# Mutations in a minibinder against a Sphingomonas peptidase A2 domain-containing protein

Target sequence: MRQITGSLNAHRQMVIDVVVQPAQVFVPGVEPTPWVPASNVSILRGLIDTGAGGTCITRSAARAMGLRPRGKARVGGVSGIEYHNRYRFVLGALYEDKGERGYFWFDEVNGADFRDNDDFDVLIGMDVIGQGDLHVFRSGRFTWELY

Starting binder sequence: MKVKFYNEKNELLKQIDDVPVSDEFKKQLKDGIDLFNDEAIDNFQDNANEVTKEILKELGAPDMQLDEYDVAPGGVFVATVLDEDGKEYTIVLQ

Backbone model:
Amino acid sequence: MRQITGSLNAHRQMVIDVVVQPAQVFVPGVEPTPWVPASNVSILRGLIDTGAGGTCITRSAARAMGLRPRGKARVGGVSGIEYHNRYRFVLGALYEDKGERGYFWFDEVNGADFRDNDDFDVLIGMDVIGQGDLHVFRSGRFTWELY
Amino acid sequence: MKVKFYNEKNELLKQIDDVPVSDEFKKQLKDGIDLFNDEAIDNFQDNANEVTKEILKELGAPDMQLDEYDVAPGGVFVATVLDEDGKEYTIVLQ
């Protein structure tokens, strides 16, 4: 079990450090290459959003991480339906355990892009949040236990 | 270019040895695209949709729907297509 801890920011958001890499492409009839974490990854801001069913990534972050679009996704908005690029990526959350830092790697994410903003690079939805146990305390602390 | 067509168990169903592909799409597969250029991204996605439709016609399955695609190392185009029942098939273009 790995644990991520933090406190709500001034806007009462849960923001954590995350990393993103391209997912492997499986080709039938070709032996897969083992996935290996990249050695020099940029740390991104991940917003934990229990109100979102799916995980999204900002357009700038997707480009910076070298993600290739895999199609379009339909996303409902205030003004109607919008089409966004789809991406497949591997998401890692930074943890510290007994003085060691590391990344907990989630199941592969299929997510739409999101417009750039000042608050986050990755919006972490229930598809990822639900891979662990999230606790939000009255004090404004939160913990996320990952197994 | 060559097309291989697989069922959901990754069993080869059909192969077409010489499918015409535009010079533009061949270049996009081999050289990649500028990921910082929205027009380049849109154009690649249009070409991916078009080539998949043409391949499906050649395979005798024009009513299948493109779900998603990617490009593997070496410029290999891989597309997931769905039949009417949502059953998955894979197109490999290389």

All structures and outcomes here come from computational prediction, not from experiment.

## Design 1: V71D

Binder V71, in strand 3, only grazes target V25 and R68. Introducing V71D is predicted to lower binding, so the starting binder remains the baseline. The aspartate forms a salt bridge with target R68, while binder Q45 loses contact with target G71 and N85. The new charge pair may not repay the cost of shielding a carboxylate from water.

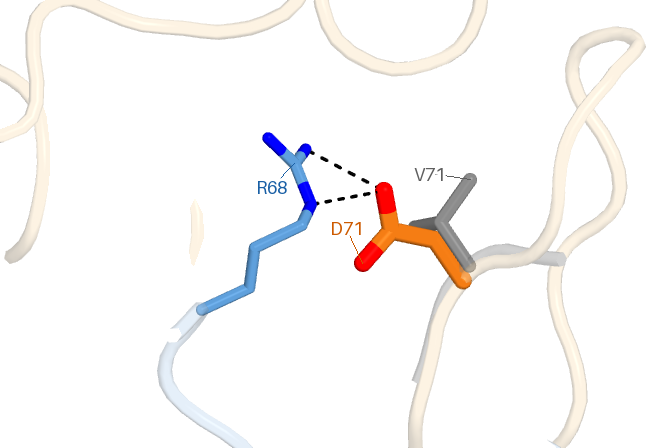
V71D beside target R68, with the old side chain gray, the new one orange and target residues blue. Only one of the repeated predictions is pictured each time, with dashes for its possible hydrogen bonds; the text follows the consensus of the predictions, so the two can differ.

## Design 2: D70N

Binder D70, in strand 3, lies against target V25 and forms a salt bridge with target R70. D70N probably leaves the binder holding the target far less tightly in the model, and is dropped. Asparagine touches the same residues but cannot make the salt bridge, and binder Q45 loses the same contacts as before. With shape nearly conserved, the missing charge is the likely cause.

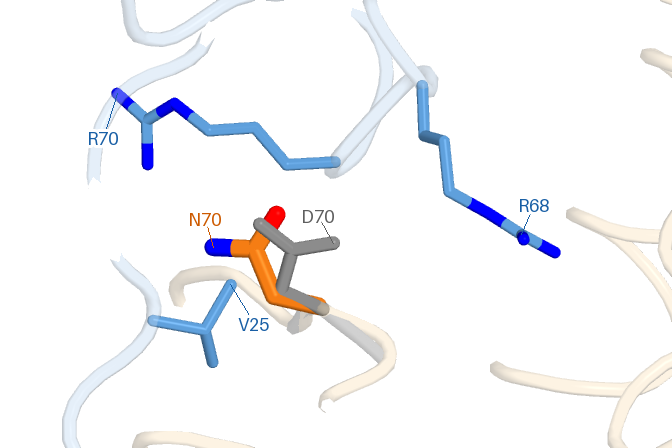
D70N with target V25, R68 and R70.

## Design 3: F44Y

Binder F44, in helix 2, makes marginal contact with target P69. Relative to the baseline, F44Y strengthens the predicted association, and this design becomes the baseline. The tyrosine rests against target R68, and binder L35 gains contact with target L67. A hydroxyl-bearing ring may suit the partly exposed surroundings of an arginine. Binder Q45 again loses its contacts with target G71 and N85, so that loss alone is unlikely to explain the earlier declines.

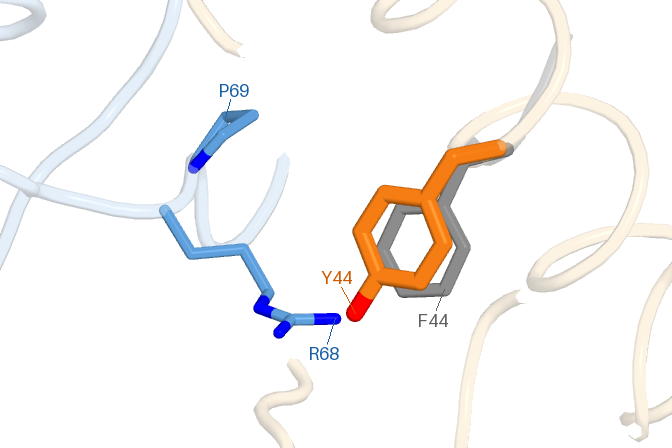
F44Y with target R68 and P69.

## Design 4: L35F, F36L, I41V

In a binder loop, L35 touches target G66 and L67 and hydrogen-bonds through its backbone to target R63, which binder F36 also contacts. Binder I41, in helix 2, skims target R63, P69 and N85. Introducing L35F, F36L and I41V is expected to lower binding, and the baseline stands. Binder F35 keeps the hydrogen bond but shifts to target R68 and P69, while binder Y44 loses target R68. The larger ring may displace the tyrosine, though no mutation is isolated.

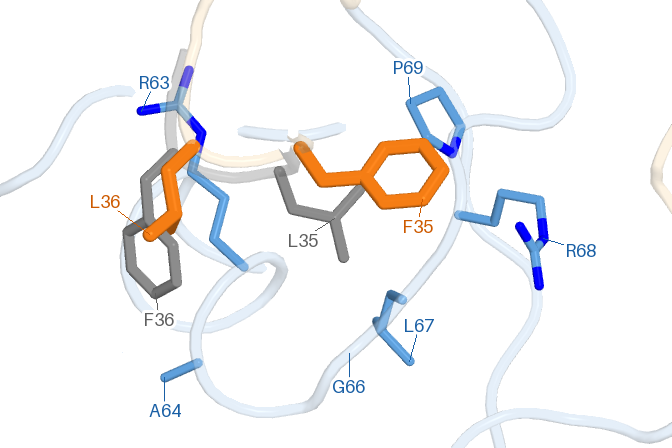
L35F and F36L with target R63, A64 and G66 to P69.

## Design 5: I41L, E68A, V71I

Binder I41 has only glancing contacts, binder E68 in strand 3 forms salt bridges with target R70, R86 and R88, and binder V71 leans on target R68. Together, I41L, E68A and V71I probably give tighter modelled binding, and all are carried into the new baseline. Binder L41 settles against target P69, and binder I71 adds a backbone hydrogen bond to target R68. Binder A68 gives up the salt bridges, and binder Y44 loses target R68. A closer fit may outweigh these losses, but the credit cannot be divided.

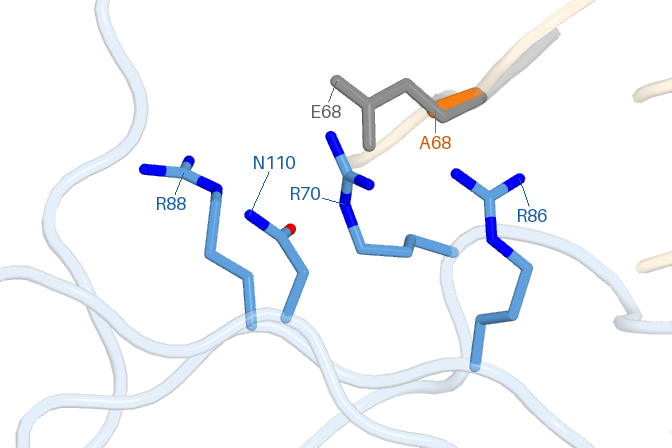
E68A with target R70, R86, R88 and N110.

## Design 6: L41W

Binder L41 rests on target P69. Relative to the baseline, L41W greatly weakens the computed association and is discarded. Tryptophan still reaches target P69, but binder L35 loses target L67. The indole is probably too bulky for this site and disturbs the neighboring binder loop.

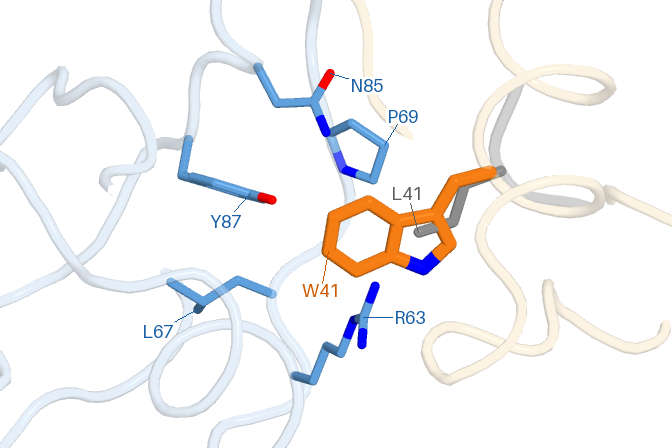
L41W with target R63, L67, P69, N85 and Y87.

## Design 7: L35P, L41V, I71L

Binder L35 lies along target G66 to R68, binder L41 meets target P69, and binder I71 both touches and hydrogen-bonds to target R68. Introducing L35P, L41V and I71L is predicted to reduce binding, so none is kept. Binder P35 retains only the backbone bond to target R63, and binder L71 loses its hydrogen bond. Binder D70 trades a salt bridge with target R68 for bridges with R70 and R88. A looser fit around target R68 is a plausible cause.

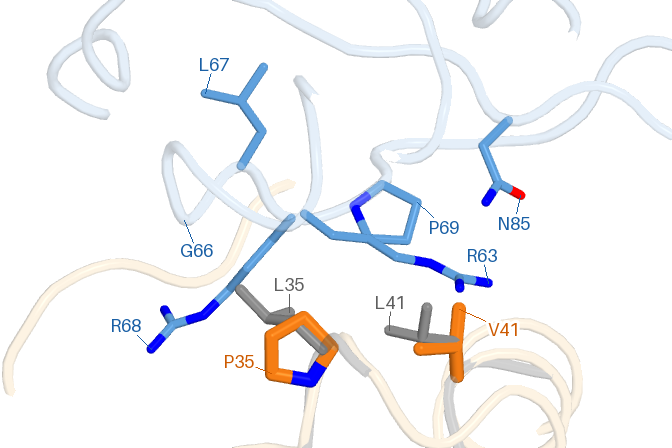
L35P and L41V with target R63, G66 to P69 and N85.

## Design 8: L35V, D42R, Y69W

Binder L35 covers target G66 to R68, and binder D42, in helix 2, brushes target K72. Binder Y69 lies over target R70 and G71 and pairs its backbone with that of R70. With L35V, D42R and Y69W, modelled binding is probably much weaker, and the baseline holds. Binder W69 keeps the tyrosine's contacts, but binder V35 loses target G66 and L67, and binder R42 finds no stable partner. Binder Q45 leaves target P69 and G71 and bonds to N85. Lost packing and added positive charge near a basic surface may both contribute.

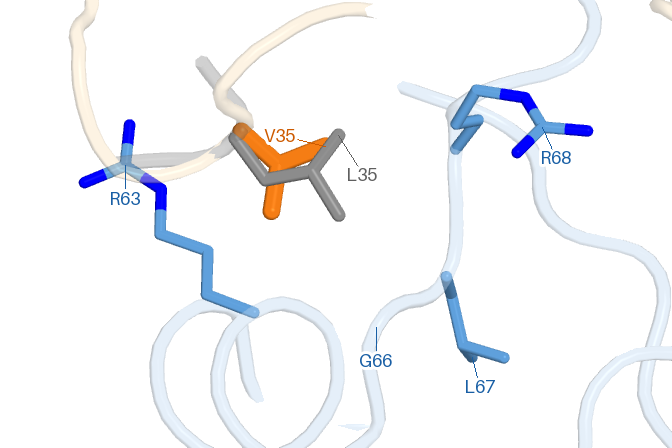
L35V with target R63, G66, L67 and R68.

## Design 9: Y69T

Binder Y69, in strand 3, makes backbone and side-chain contacts with the target strand carrying R70 and G71. Relative to the baseline, Y69T weakens the predicted association and is not retained. Threonine preserves the backbone hydrogen bond but loses the packing. Glycine leaves the target backbone exposed, and a flat ring probably covers it better than a short side chain can.

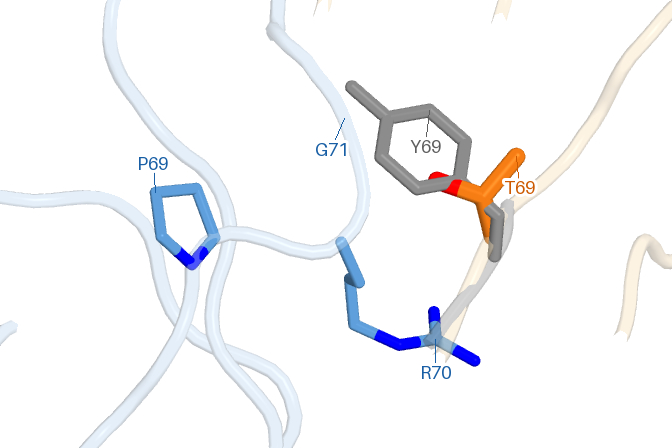
Y69T with target P69, R70 and G71.

## Design 10: L35M, F36I, A72P

Binder L35 and F36 meet the target between R63 and R68, while binder A72, in strand 3, touches target V25. Introducing L35M, F36I and A72P is expected to lower binding sharply, leaving the baseline unchanged. Binder M35 loses the backbone bond to target R63, which binder I36 scarcely reaches. Binder P72 adds target V27, but binder V78 loses target V25. A loosened loop, or strand distortion by proline, could be responsible.

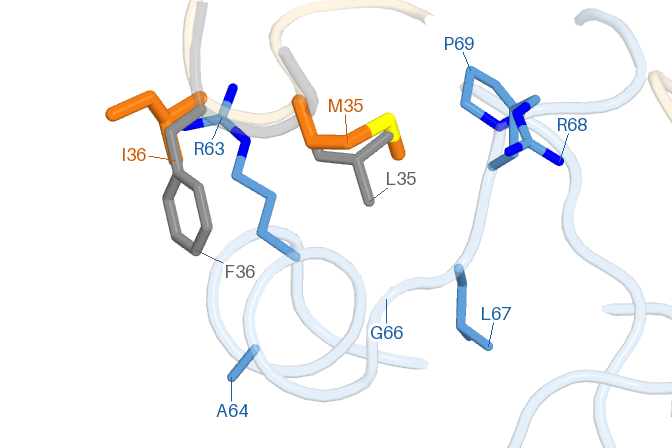
L35M and F36I with target R63, A64 and G66 to P69.

## Design 11: I33V, D38F, V92P

Binder I33, in a loop, grazes target R68, binder D38 in helix 2 forms a salt bridge with target R63, and binder V92 in strand 5 touches target V27. I33V, D38F and V92P probably leave predicted binding far weaker, and are dropped. The model cannot place this binder reliably, so no new contacts can be assigned. Removing the acid and putting proline in a strand are both plausible liabilities.

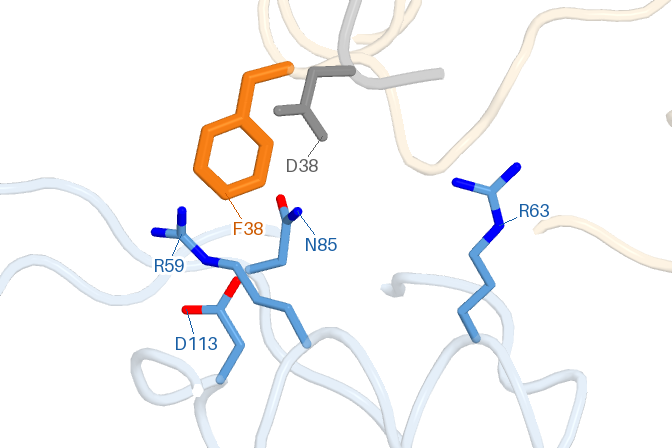
D38F with target R59, R63, N85 and D113.

## Design 12: Y6R, L35Y, F36L

Binder Y6, in strand 1, rests on target P28, and binder L35 and F36 lie along the target from R63 to R68. Relative to the baseline, Y6R, L35Y and F36L greatly weaken the modelled association and are discarded. Binder R6 still touches target P28, but binder Y35 loses the backbone bond to target R63, and binder L36 largely withdraws from that arginine. Other binder contacts with target V25, F26 and V27 also vanish, suggesting a broadly poorer fit.

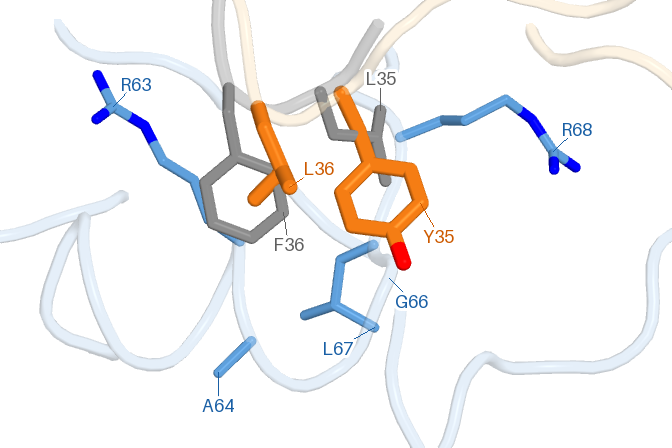
L35Y and F36L with target R63, A64 and G66 to R68.

## Design 13: L35F, D38N, D67N

Binder L35 contacts target G66 to R68, while binder D38 and D67 form salt bridges with target R63 and R86, respectively. Introducing L35F, D38N and D67N is predicted to cut binding severely, and the baseline stays. Both asparagines keep hydrogen bonds but lose the charge pairing, and binder F35 again shifts toward target P69. Neutralizing acids that face arginines may be costly, although the phenylalanine could share the blame.

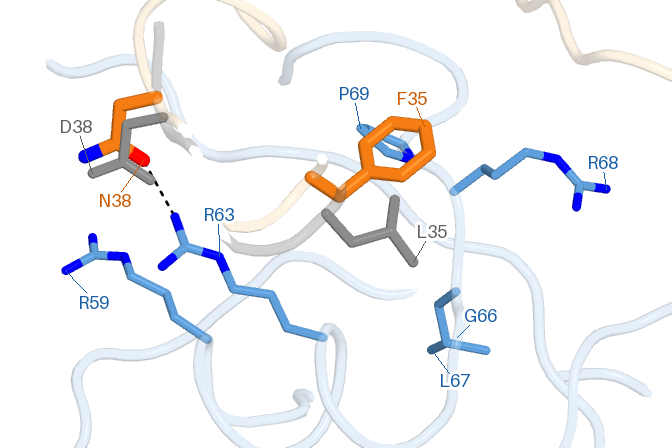
L35F and D38N with target R59, R63 and G66 to P69.

## Design 14: Y6H, D67Y, T90L

Binder Y6 and T90, the latter in strand 5, touch target P28. Binder D67, in strand 3, holds target R86 by a backbone hydrogen bond and a salt bridge. Y6H, D67Y and T90L probably leave modelled binding about as tight, and the baseline is retained. The contacts with target P28 and the backbone bond survive, while the salt bridge goes and binder V92 loses target V27. The charge at binder position 67 appears dispensable, unless the other mutations compensate.

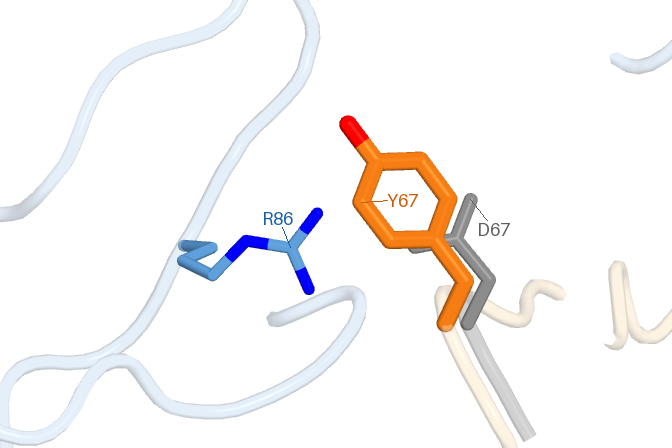
D67Y with target R86.

## Design 15: I33Y, A72M, V78M

Binder I33 skims target R68, and binder A72 and V78, the latter in strand 4, touch target V25. Relative to the baseline, I33Y, A72M and V78M greatly weaken the computed association and are not kept. Both methionines extend to target V27, but binder L35 loses target L67 and R68, and binder D70 switches from target R68 to R70. The added bulk may push the binder out of its earlier fit.

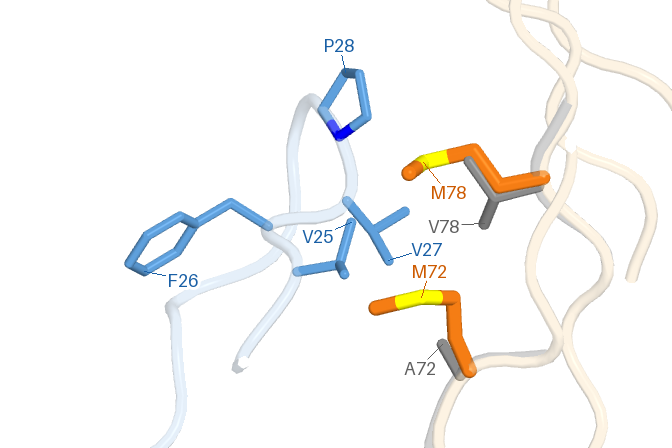
V78M and A72M with target V25, F26, V27 and P28.

## Final design

Design 5 is the best overall. It carries I41L, F44Y, E68A and V71I, has a confidently modelled interface, and is predicted to bind better than the starting binder.

Final binder sequence: MKVKFYNEKNELLKQIDDVPVSDEFKKQLKDGIDLFNDEALDNYQDNANEVTKEILKELGAPDMQLDAYDIAPGGVFVATVLDEDGKEYTIVLQ

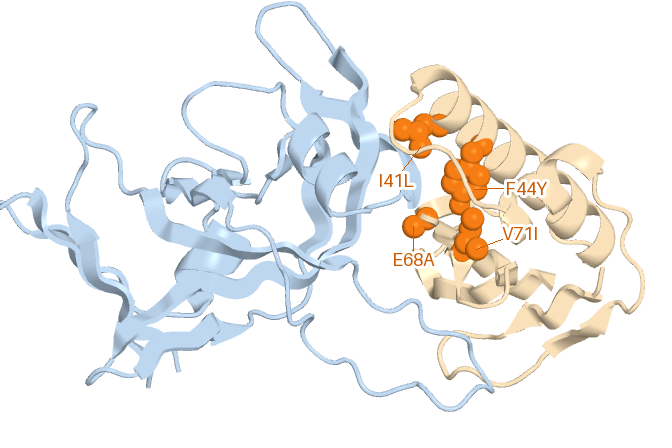
The final complex, with the target pale blue, the binder pale orange and side chains that differ from the start as orange spheres.

## What the predictions favor

The predictions favor binder strand 3 running along target R68 to G71, with an acid at binder position 70 and an aromatic ring at 69. Tyrosine is preferred to phenylalanine at binder position 44. Evidence from combined mutations also supports leucine at binder position 41, isoleucine at 71, an acid at 38 facing target R63, and retention of binder L35 and F36. Small nonpolar residues at binder positions 72 and 78 appear to suit target V25.

Although the target surface is rich in arginine, not every salt bridge helps: the acids at binder positions 67 and 68 seem expendable, and one at 71 is disfavored. The predictions also argue against neutralizing binder D70, shrinking binder Y69 to threonine or placing tryptophan at binder position 41. Less certainly, they disfavor prolines at the interface and extra bulk beside target V25.